The target is the co-chaperone DjlA N-terminal domain-containing protein from bacteria.

Target sequence (residues cited without a prefix): MNDFVTNWTKDELKAYIMIFCSHADFNESKAEKAYIKSKIKDLDLQQIHREFDKDNDYQSIQKIRSSLSSLNYNPEELETLITEIKELFMVDGHIDTLEHNLLLGLKHILKDP

Starting antibody Fv, with heavy (HC) and light (LC) chains each numbered sequentially: VH: QVQLQESGPGLVKPSETLSLTCTVSGFSISGFSLHWVRQAPGKGLEWLGVIKVFGLILYNTPFTSRLTISVDTSKNQFSLKLSSVTAADTAVYYCARQDGKAFAHWGQGTLVTVSS VL: EIVLTQSPDFQSVTPKEKVTITCRASQSVDNYLHWYQQKPDQSPKLLIKHASTLQSGIPSRFSGSGSGTDFTLTINSLEAEDAATYYCQQLNSTPLTFGQGTKLEIK

Modelled complex:
């Protein structure tokens, strides 16, 4: 039984994580949508977004963990990903308390899948 | 099987704090977004707030000064406290689990009456 | 805040007829619009998620359509057990909001 196995590429995983982060308060702003599109070219973002919409938070976190393990992210790739998530949060200004707590939780998951 | 059950006092005096607990079974609360919703008698549904993964909490704007949502993962429970209640806070209170951006699992609800 | 306005507020209907309930959002909610049924003294029950996806265990006479701001719940060939109050809900943005409800009664 493969509950959370994905066939994502690294770009698909990145898109999924960014969509997950942009919905921290249920809103995905136009600025956040544009940032995600600018970072991931030649990708069917609608398909990734539809998968995200079907997932609850538990499923999302497990898929992210499984994909990080199977895609063998190195430390430099992880640092780049964390930086891009922080940039996503900054697109509308300062990182608020909600976004800061989310970033800390994600750093934990990304560095210890 | 997924179950949610609200519990707490059915009668609360004005100006006091309403305190409710939702006990869940069939899943771990740490992996899901969990909501409080209420319904005044004869009225519609009103969203109160959510606790999301990583301890992220969002409140409906009118309640930000009076409402506290908290979780006890060791007991598989999450709780609501609403301070300074009035008769306007009389309602059936529901807890609900979010699945796929919808509320697929609800508790049975508990009526809380605010009266002298 | 996104206001959801349902129409009608109340409808008395004959069994086997087609019933249509509408929900209009004050601004776009994409497809993050869901429909619930609530019978007296019961908790709400999810019928339709993401505007048009039928929830597991819900009879196929229920269907939903729409996107953006205009949404419709349809009951094809109404049954007596469908007498209830129906609510739409959006999860596009906080605060999460519900429509005011549509009460269906059987003639």
């Amino acid at each position: 039984m493969n509950d959370f196995v994905t066939n994502w590429t690294k770009d698909e995983l990145k898109a999924y994580i960014m969509i997950f982060c942009s919905h921290a308060d249920f809103n995905e702003s136009k600025a956040e949508k544009a940032y995600i599109k600018s970072k991931i070219k030649d990708l069917d973002l609608q398909q990734i977004h539809r998968e995200f919409d079907k997932d609850n938070d538990y499923q999302s976190i497990q898929k992210i963990r499984s994909s990080l393990s199977s895609l063998n992210y190195n430390p430099e790739e992880l640092e780049t990903l964390i930086t891009e998530i922080k940039e996503l949060f900054m697109v509308d200004g300062h990182i608020d308390t909600l976004e800061h707590n989310l970033l800390l939780g994600l750093k934990h998951i990304l560095k210890d899948p | 099987q997924v179950q949610l059950q609200e519990s707490g006092p059915g009668l609360v005096k004005p100006s006091e704090t309403l305190s409710l607990t939702c006990t869940v079974s069939g899943f771990s609360i740490s992996g899901f977004s969990l909501h409080w919703v209420r319904q005044a008698p004869g009225k519609g549904l009103e969203w109160l707030g959510v606790i999301k993964v990583f301890g992220l909490i969002l409140y409906n704007t009118p309640f930000t000064s009076r409402l506290t949502i908290s979780v006890d993962t060791s007991k598989n429970q999450f709780s609501l406290k609403l301070s300074s209640v009035t008769a306007a806070d009389t309602a059936v209170y529901y807890c609900a689990r979010q699945d796929g951006k919808a509320f697929a699992h609800w508790g049975q609800g508990t009526l809380v009456t605010v009266s002298s | 805040e996104i206001v959801l306005t349902q129409s009608p507020d109340f409808q008395s209907v004959t069994p086997k007829e087609k019933v249509t309930i509408t929900c209009r959002a004050s601004q776009s909610v994409d497809n993050y619009l869901h429909w619930y049924q609530q019978k007296p003294d019961q908790s709400p029950k999810l019928l339709i998620k993401h505007a048009s996806t039928l929830q597991s265990g819900i009879p196929s006479r229920f269907s939903g359509s729409g996107s953006g701001t205009d949404f419709t719940l349809t009951i094809n060939s109404l049954e007596a057990e469908d007498a209830a109050t129906y609510y739409c809900q959006q999860l596009n943005s906080t605060p999460l909001t519900f429509g005011q409800g549509t009460k269906l009664e059987i003639k």

All structures and binding effects described here are computed predictions, not measurements.

If the binder is given HC F32Y/K52R in the first step, it is predicted to bind the target better. HC Tyr32 rests against Asn56 and Tyr58, as the phenylalanine did. In CDR-H2, HC Arg52 keeps the lysine's hydrogen bonds to the backbone of His23 and Ala24, and adds packing on Phe26 and a salt bridge to Asp57. Its broad guanidinium group can serve several partners at once, a plausible source of the gain, though neither replacement is tested alone. This variant becomes the incumbent, the design on which further steps build.

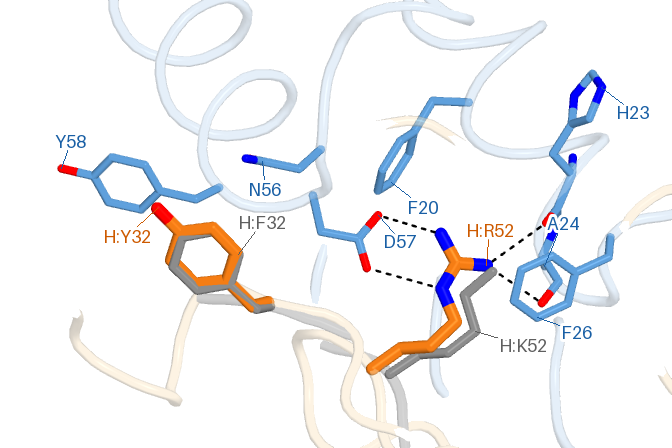
HC K52R/F32Y near Phe26, Asp57 and Tyr58, with old side chains gray, new ones orange and target residues blue. Throughout, dashed lines are the polar contacts of just the one model drawn; some don't hold up in repeat predictions, and the text doesn't count them.

The HC L58W/Q98R variant is expected to show far weaker binding than the incumbent. HC Leu58 lies against Asp25, Phe26 and Leu98, whereas tryptophan, perhaps too bulky here, finds no lasting contact. In CDR-H3, HC Arg98 reaches Phe26 and forms a salt bridge with Asp57, but HC Lys101 leaves Phe52. Asp57 already has an arginine partner, so another may add little. Both replacements are dropped.

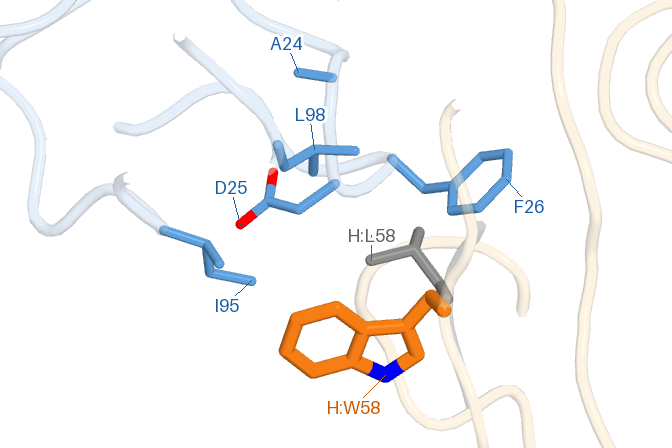
HC L58W near Asp25, Phe26 and Leu98.

The interaction made by the HC R52A/I57W variant is predicted to lose much of its strength against the incumbent, which stays. Alanine is too short for any of the hydrogen bonds, packing or charge pairing of HC Arg52. HC Trp57 only grazes Leu98, like the isoleucine before it, and apparently offers little in return.

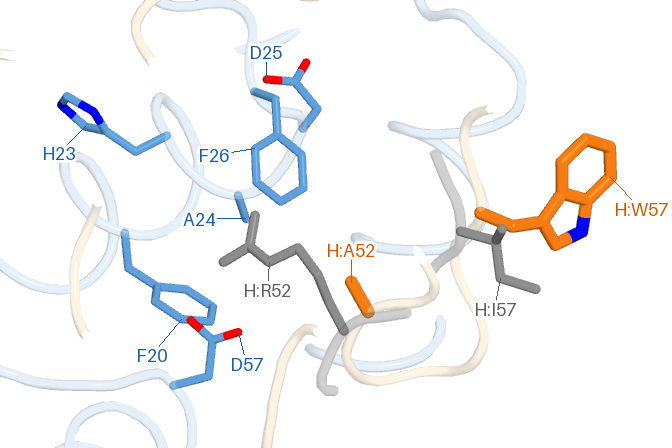
HC R52A/I57W with His23, Ala24, Phe26 and Asp57.

Given HC S33V/LC T94R, the binder is expected to bind worse, and the pair is discarded. Valine can touch Asp57 but lacks the hydroxyl with which HC Ser33 hydrogen-bonds to it. In CDR-L3, LC Arg94 trades threonine's packing on Phe26 for a salt bridge to Asp25. Either loss could outweigh the new charge pair.

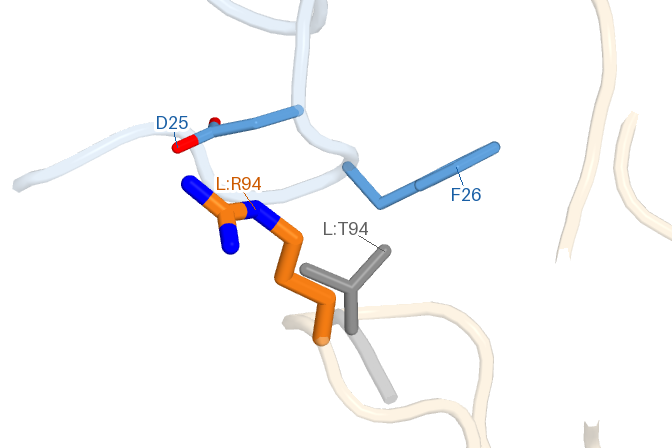
LC T94R beside Asp25 and Phe26.

The HC I29V/LC D30G variant is predicted to show stronger binding than the incumbent, and takes its place. Neither residue at HC position 29 engages the target steadily, and LC Gly30 merely gives up the aspartate's faint contact with Lys33. The contacts do not explain this gain.

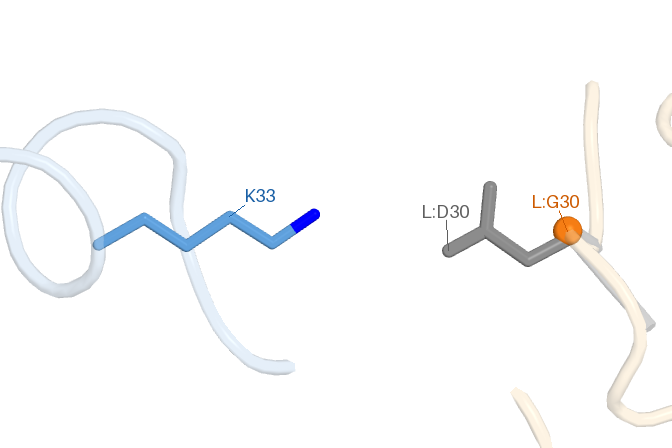
LC D30G near Lys33.

The interaction made by the HC S33Y/R52M variant is computed to weaken sharply, so the incumbent stands. The variant cannot be placed reliably on the target, leaving its contacts unknown. Both side chains that bonded to Asp57 are gone: methionine has no charge, and tyrosine is probably too large for the serine's place.

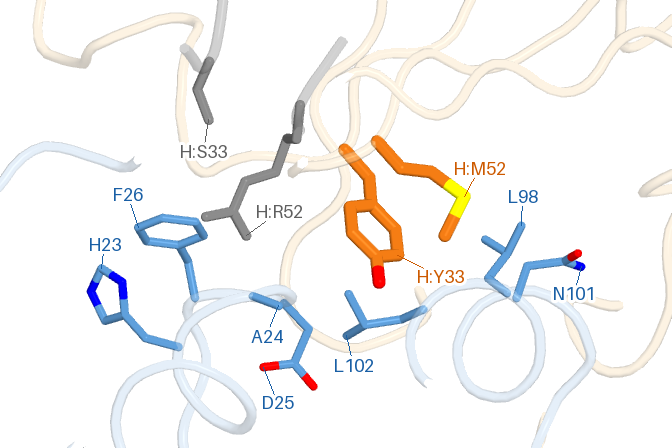
HC R52M/S33Y with His23, Ala24, Phe26 and Leu98.

If the binder is given HC R52K/A104E, it is predicted to bind worse, and neither replacement is kept. HC Lys52 here only leans on Ala24, without the arginine's hydrogen bonds or salt bridge, while HC position 104 stays clear of the target. Together with the first step, this suggests that positive charge alone is not enough, although an indirect cost from the glutamate is possible.

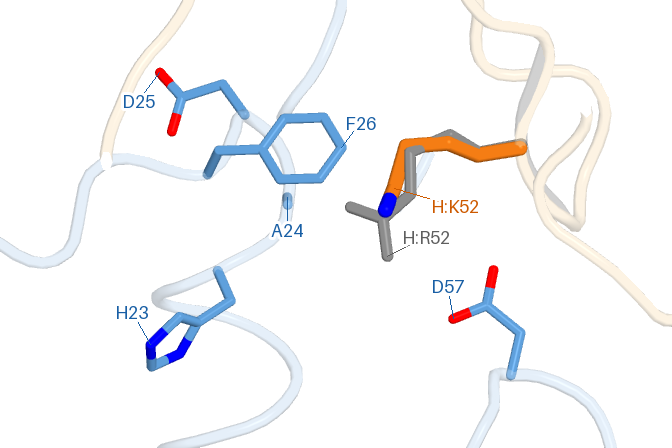
HC R52K near His23, Ala24, Phe26 and Asp57.

The HC R52L/LC Y32R variant is expected to show far weaker binding than the incumbent and is set aside. No dependable bound structure emerges. Leucine cannot supply the polar bonds of HC Arg52, and the CDR-L1 replacement removes a tyrosine that hydrogen-bonds to His23 and Asp53. Either change could be responsible.

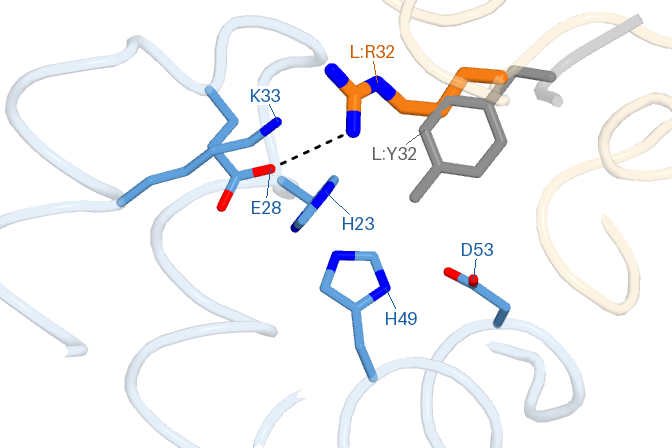
LC Y32R with His23, Glu28 and Asp53.

The modelled interaction of the HC F54T variant loses a great deal of strength, and its position on the target is uncertain. HC Phe54 of CDR-H2 sits in a nonpolar pocket formed by the helical residues Ile61, Leu102, Gly105, Leu106 and Ile109. Small, polar threonine probably cannot fill it. This lone replacement ties the loss to HC position 54, and phenylalanine stays.

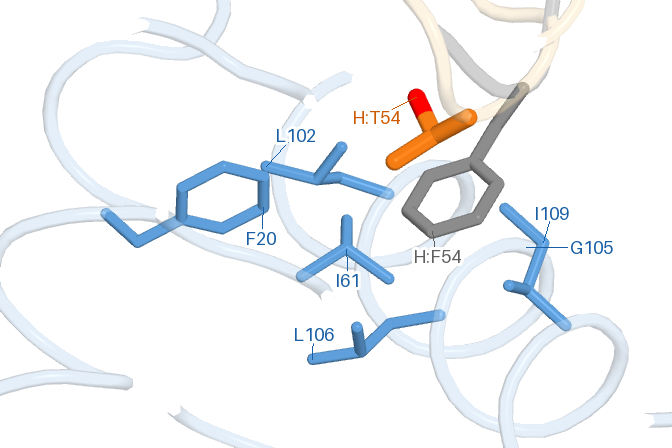
HC F54T with Ile61, Leu102, Gly105, Leu106 and Ile109.

With HC R52M/R97S, the binder is predicted to bind worse, leaving the incumbent unchanged. HC Met52 still lies against Phe26 but makes none of the bonds to His23, Ala24 or Asp57. HC Ser97 loses only the arginine's marginal touch on Asn56. A long nonpolar chain thus seems to do just part of the work of HC Arg52.

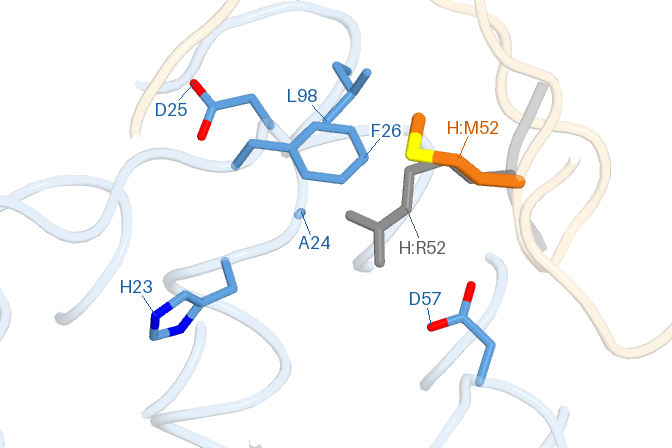
HC R52M near His23, Ala24, Phe26 and Asp57.

The HC F54V/LC S93P variant is expected to show much weaker binding and is not retained. Its arrangement on the target is unresolved. Valine is nonpolar but probably too short for the pocket of HC Phe54. Proline replaces a serine that touches Asn27 and may also distort CDR-L3.

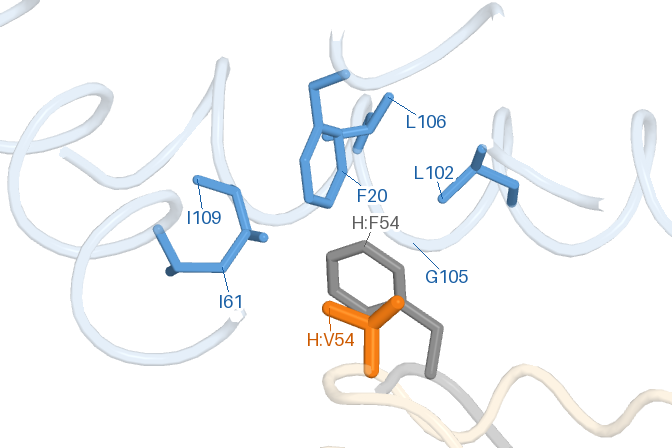
HC F54V with Ile61, Leu102, Leu106 and Ile109.

The interaction made by the HC F54W variant is predicted to fall far below the incumbent's in strength, so the replacement is rejected. Tryptophan touches Phe20 and Leu102 but gives up Ile61, Gly105, Leu106 and Ile109. HC Leu56 also comes away from Asn101 and Leu102, and HC Val50 from Phe26. The larger ring appears to fit poorly and displace its neighbors.

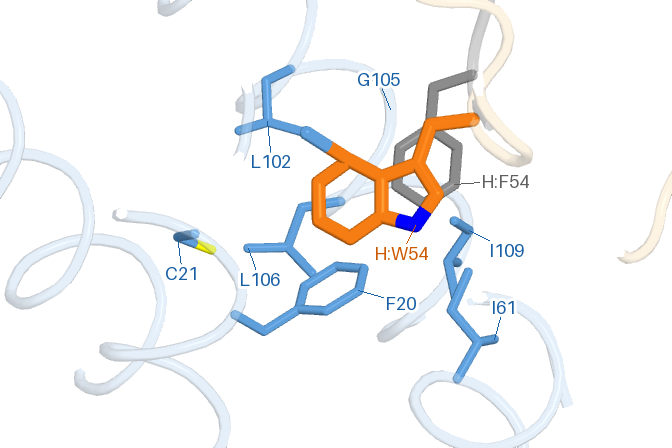
HC F54W with Phe20, Ile61, Leu102 and Leu106.

If the binder is given HC F54L, it is predicted to bind far worse, and the incumbent remains. Leucine holds on to Gly105, Leu106 and Ile109 but misses Ile61 and Leu102. Even a sizeable nonpolar side chain seems unable to span the pocket as the flat phenyl ring does.

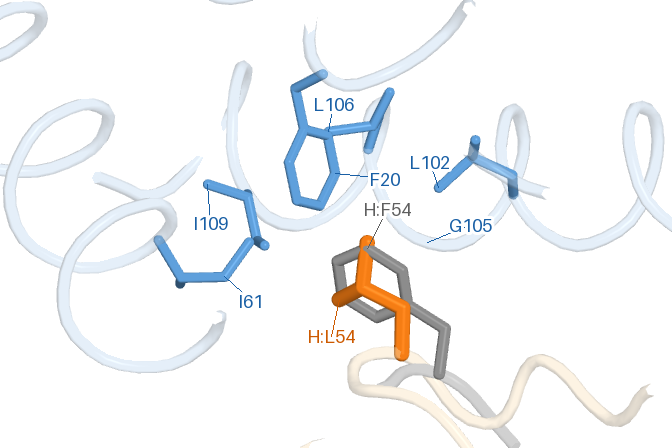
HC F54L with Ile61, Leu102, Gly105, Leu106 and Ile109.

The HC L58Y/LC L91Y variant is expected to show weaker binding than the incumbent and is dropped. HC Tyr58 retains Leu98 but loses Asp25 and Phe26, while LC Tyr91 meets Phe26 as leucine did. New hydrogen bonds from HC Lys101 to the backbone of Phe52 and Asp55 do not rescue the pair. As with tryptophan, a ring at HC position 58 may sit badly against the target loop.

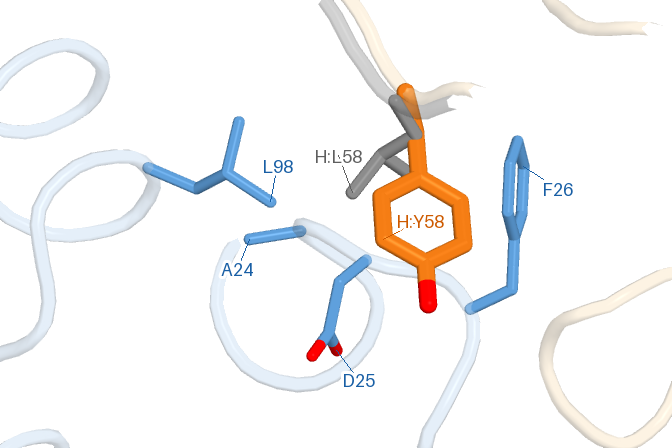
HC L58Y near Asp25, Phe26 and Leu98.

The interaction made by the HC L56Y variant is computed to keep roughly the strength of the incumbent. HC Leu56 contacts Leu98, Asn101 and Leu102; tyrosine exchanges Asn101 for Ala24 and Glu99, while HC Leu58 loses Leu98. Gains and losses may cancel at this seemingly roomier site, and leucine is carried forward.

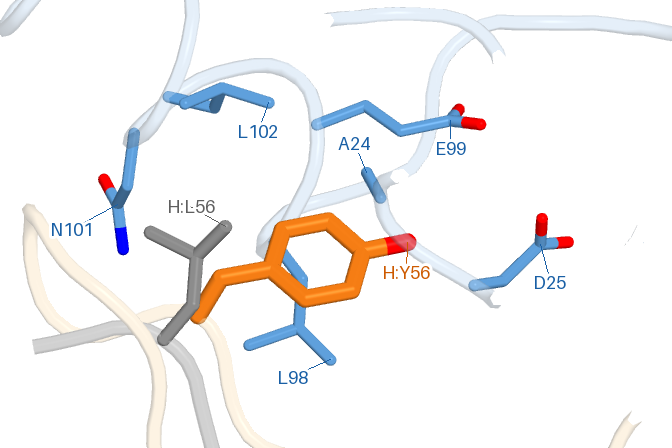
HC L56Y with Ala24, Leu98, Glu99, Asn101 and Leu102.

Given HC R97H, the binder is predicted to bind better, and the replacement is kept. At the base of CDR-H3, histidine only brushes Asn56, as arginine did, so the effect is probably indirect. HC Ser33 gains a hydrogen bond to the Asp57 backbone, and HC Val53 reaches Phe20 and bonds to Asp57 through its own backbone. Meanwhile HC Gly31 loses its backbone bond to Tyr58, and HC Tyr32 leaves Asn56 and Tyr58. The smaller side chain may let the loops settle differently around Asp57.

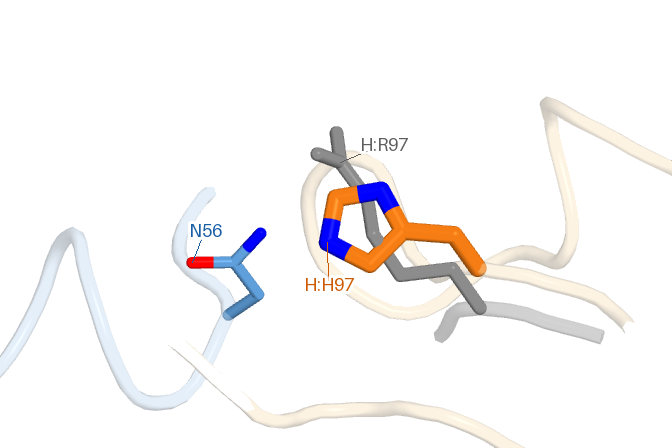
HC R97H near Asn56.

The best design overall carries HC I29V/F32Y/K52R/R97H and LC D30G. It is predicted to bind far better than the starting antibody, and its interface is modelled with confidence.

Final sequence: VH: QVQLQESGPGLVKPSETLSLTCTVSGFSVSGYSLHWVRQAPGKGLEWLGVIRVFGLILYNTPFTSRLTISVDTSKNQFSLKLSSVTAADTAVYYCAHQDGKAFAHWGQGTLVTVSS VL: EIVLTQSPDFQSVTPKEKVTITCRASQSVGNYLHWYQQKPDQSPKLLIKHASTLQSGIPSRFSGSGSGTDFTLTINSLEAEDAATYYCQQLNSTPLTFGQGTKLEIK

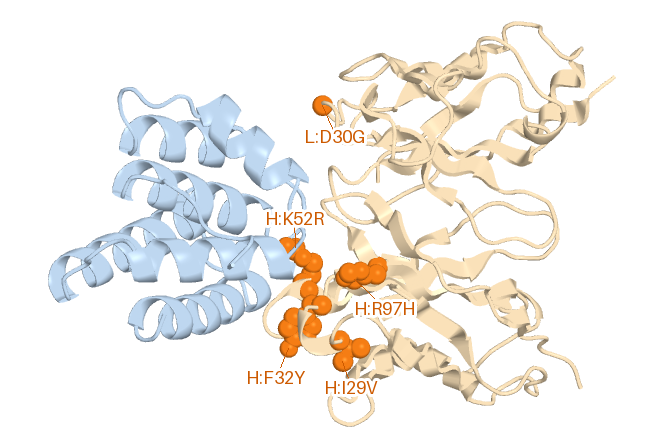
The whole final complex, with the target pale blue, the binder pale orange and side chains that differ from the start as orange spheres.

The predictions favor two anchors in CDR-H2. One is phenylalanine at HC position 54, filling the pocket between Ile61 and the helix running through Leu102 and Ile109. Threonine, leucine and tryptophan each fare far worse there, as does valine in a pair. The other is arginine at HC position 52, linking the His23 and Ala24 backbone, Phe26 and Asp57. Every variant that removes it fares worse, although each also carries a second replacement.

Around these anchors, the favored designs offer hydrogen bonds to the target's aspartates, from a small HC Ser33 to Asp57 and from LC Tyr32 to Asp53. They surround Phe26 with modest, mostly nonpolar side chains: HC Val50 and Leu58, and LC Leu91, Thr94 and Leu96. HC position 56 accepts leucine or tyrosine, and HC position 97 prefers histidine to arginine. Less firmly, since the evidence comes from paired replacements, the predictions argue against large aromatics at HC position 58 and against giving up existing packing or hydrogen bonds for extra salt bridges.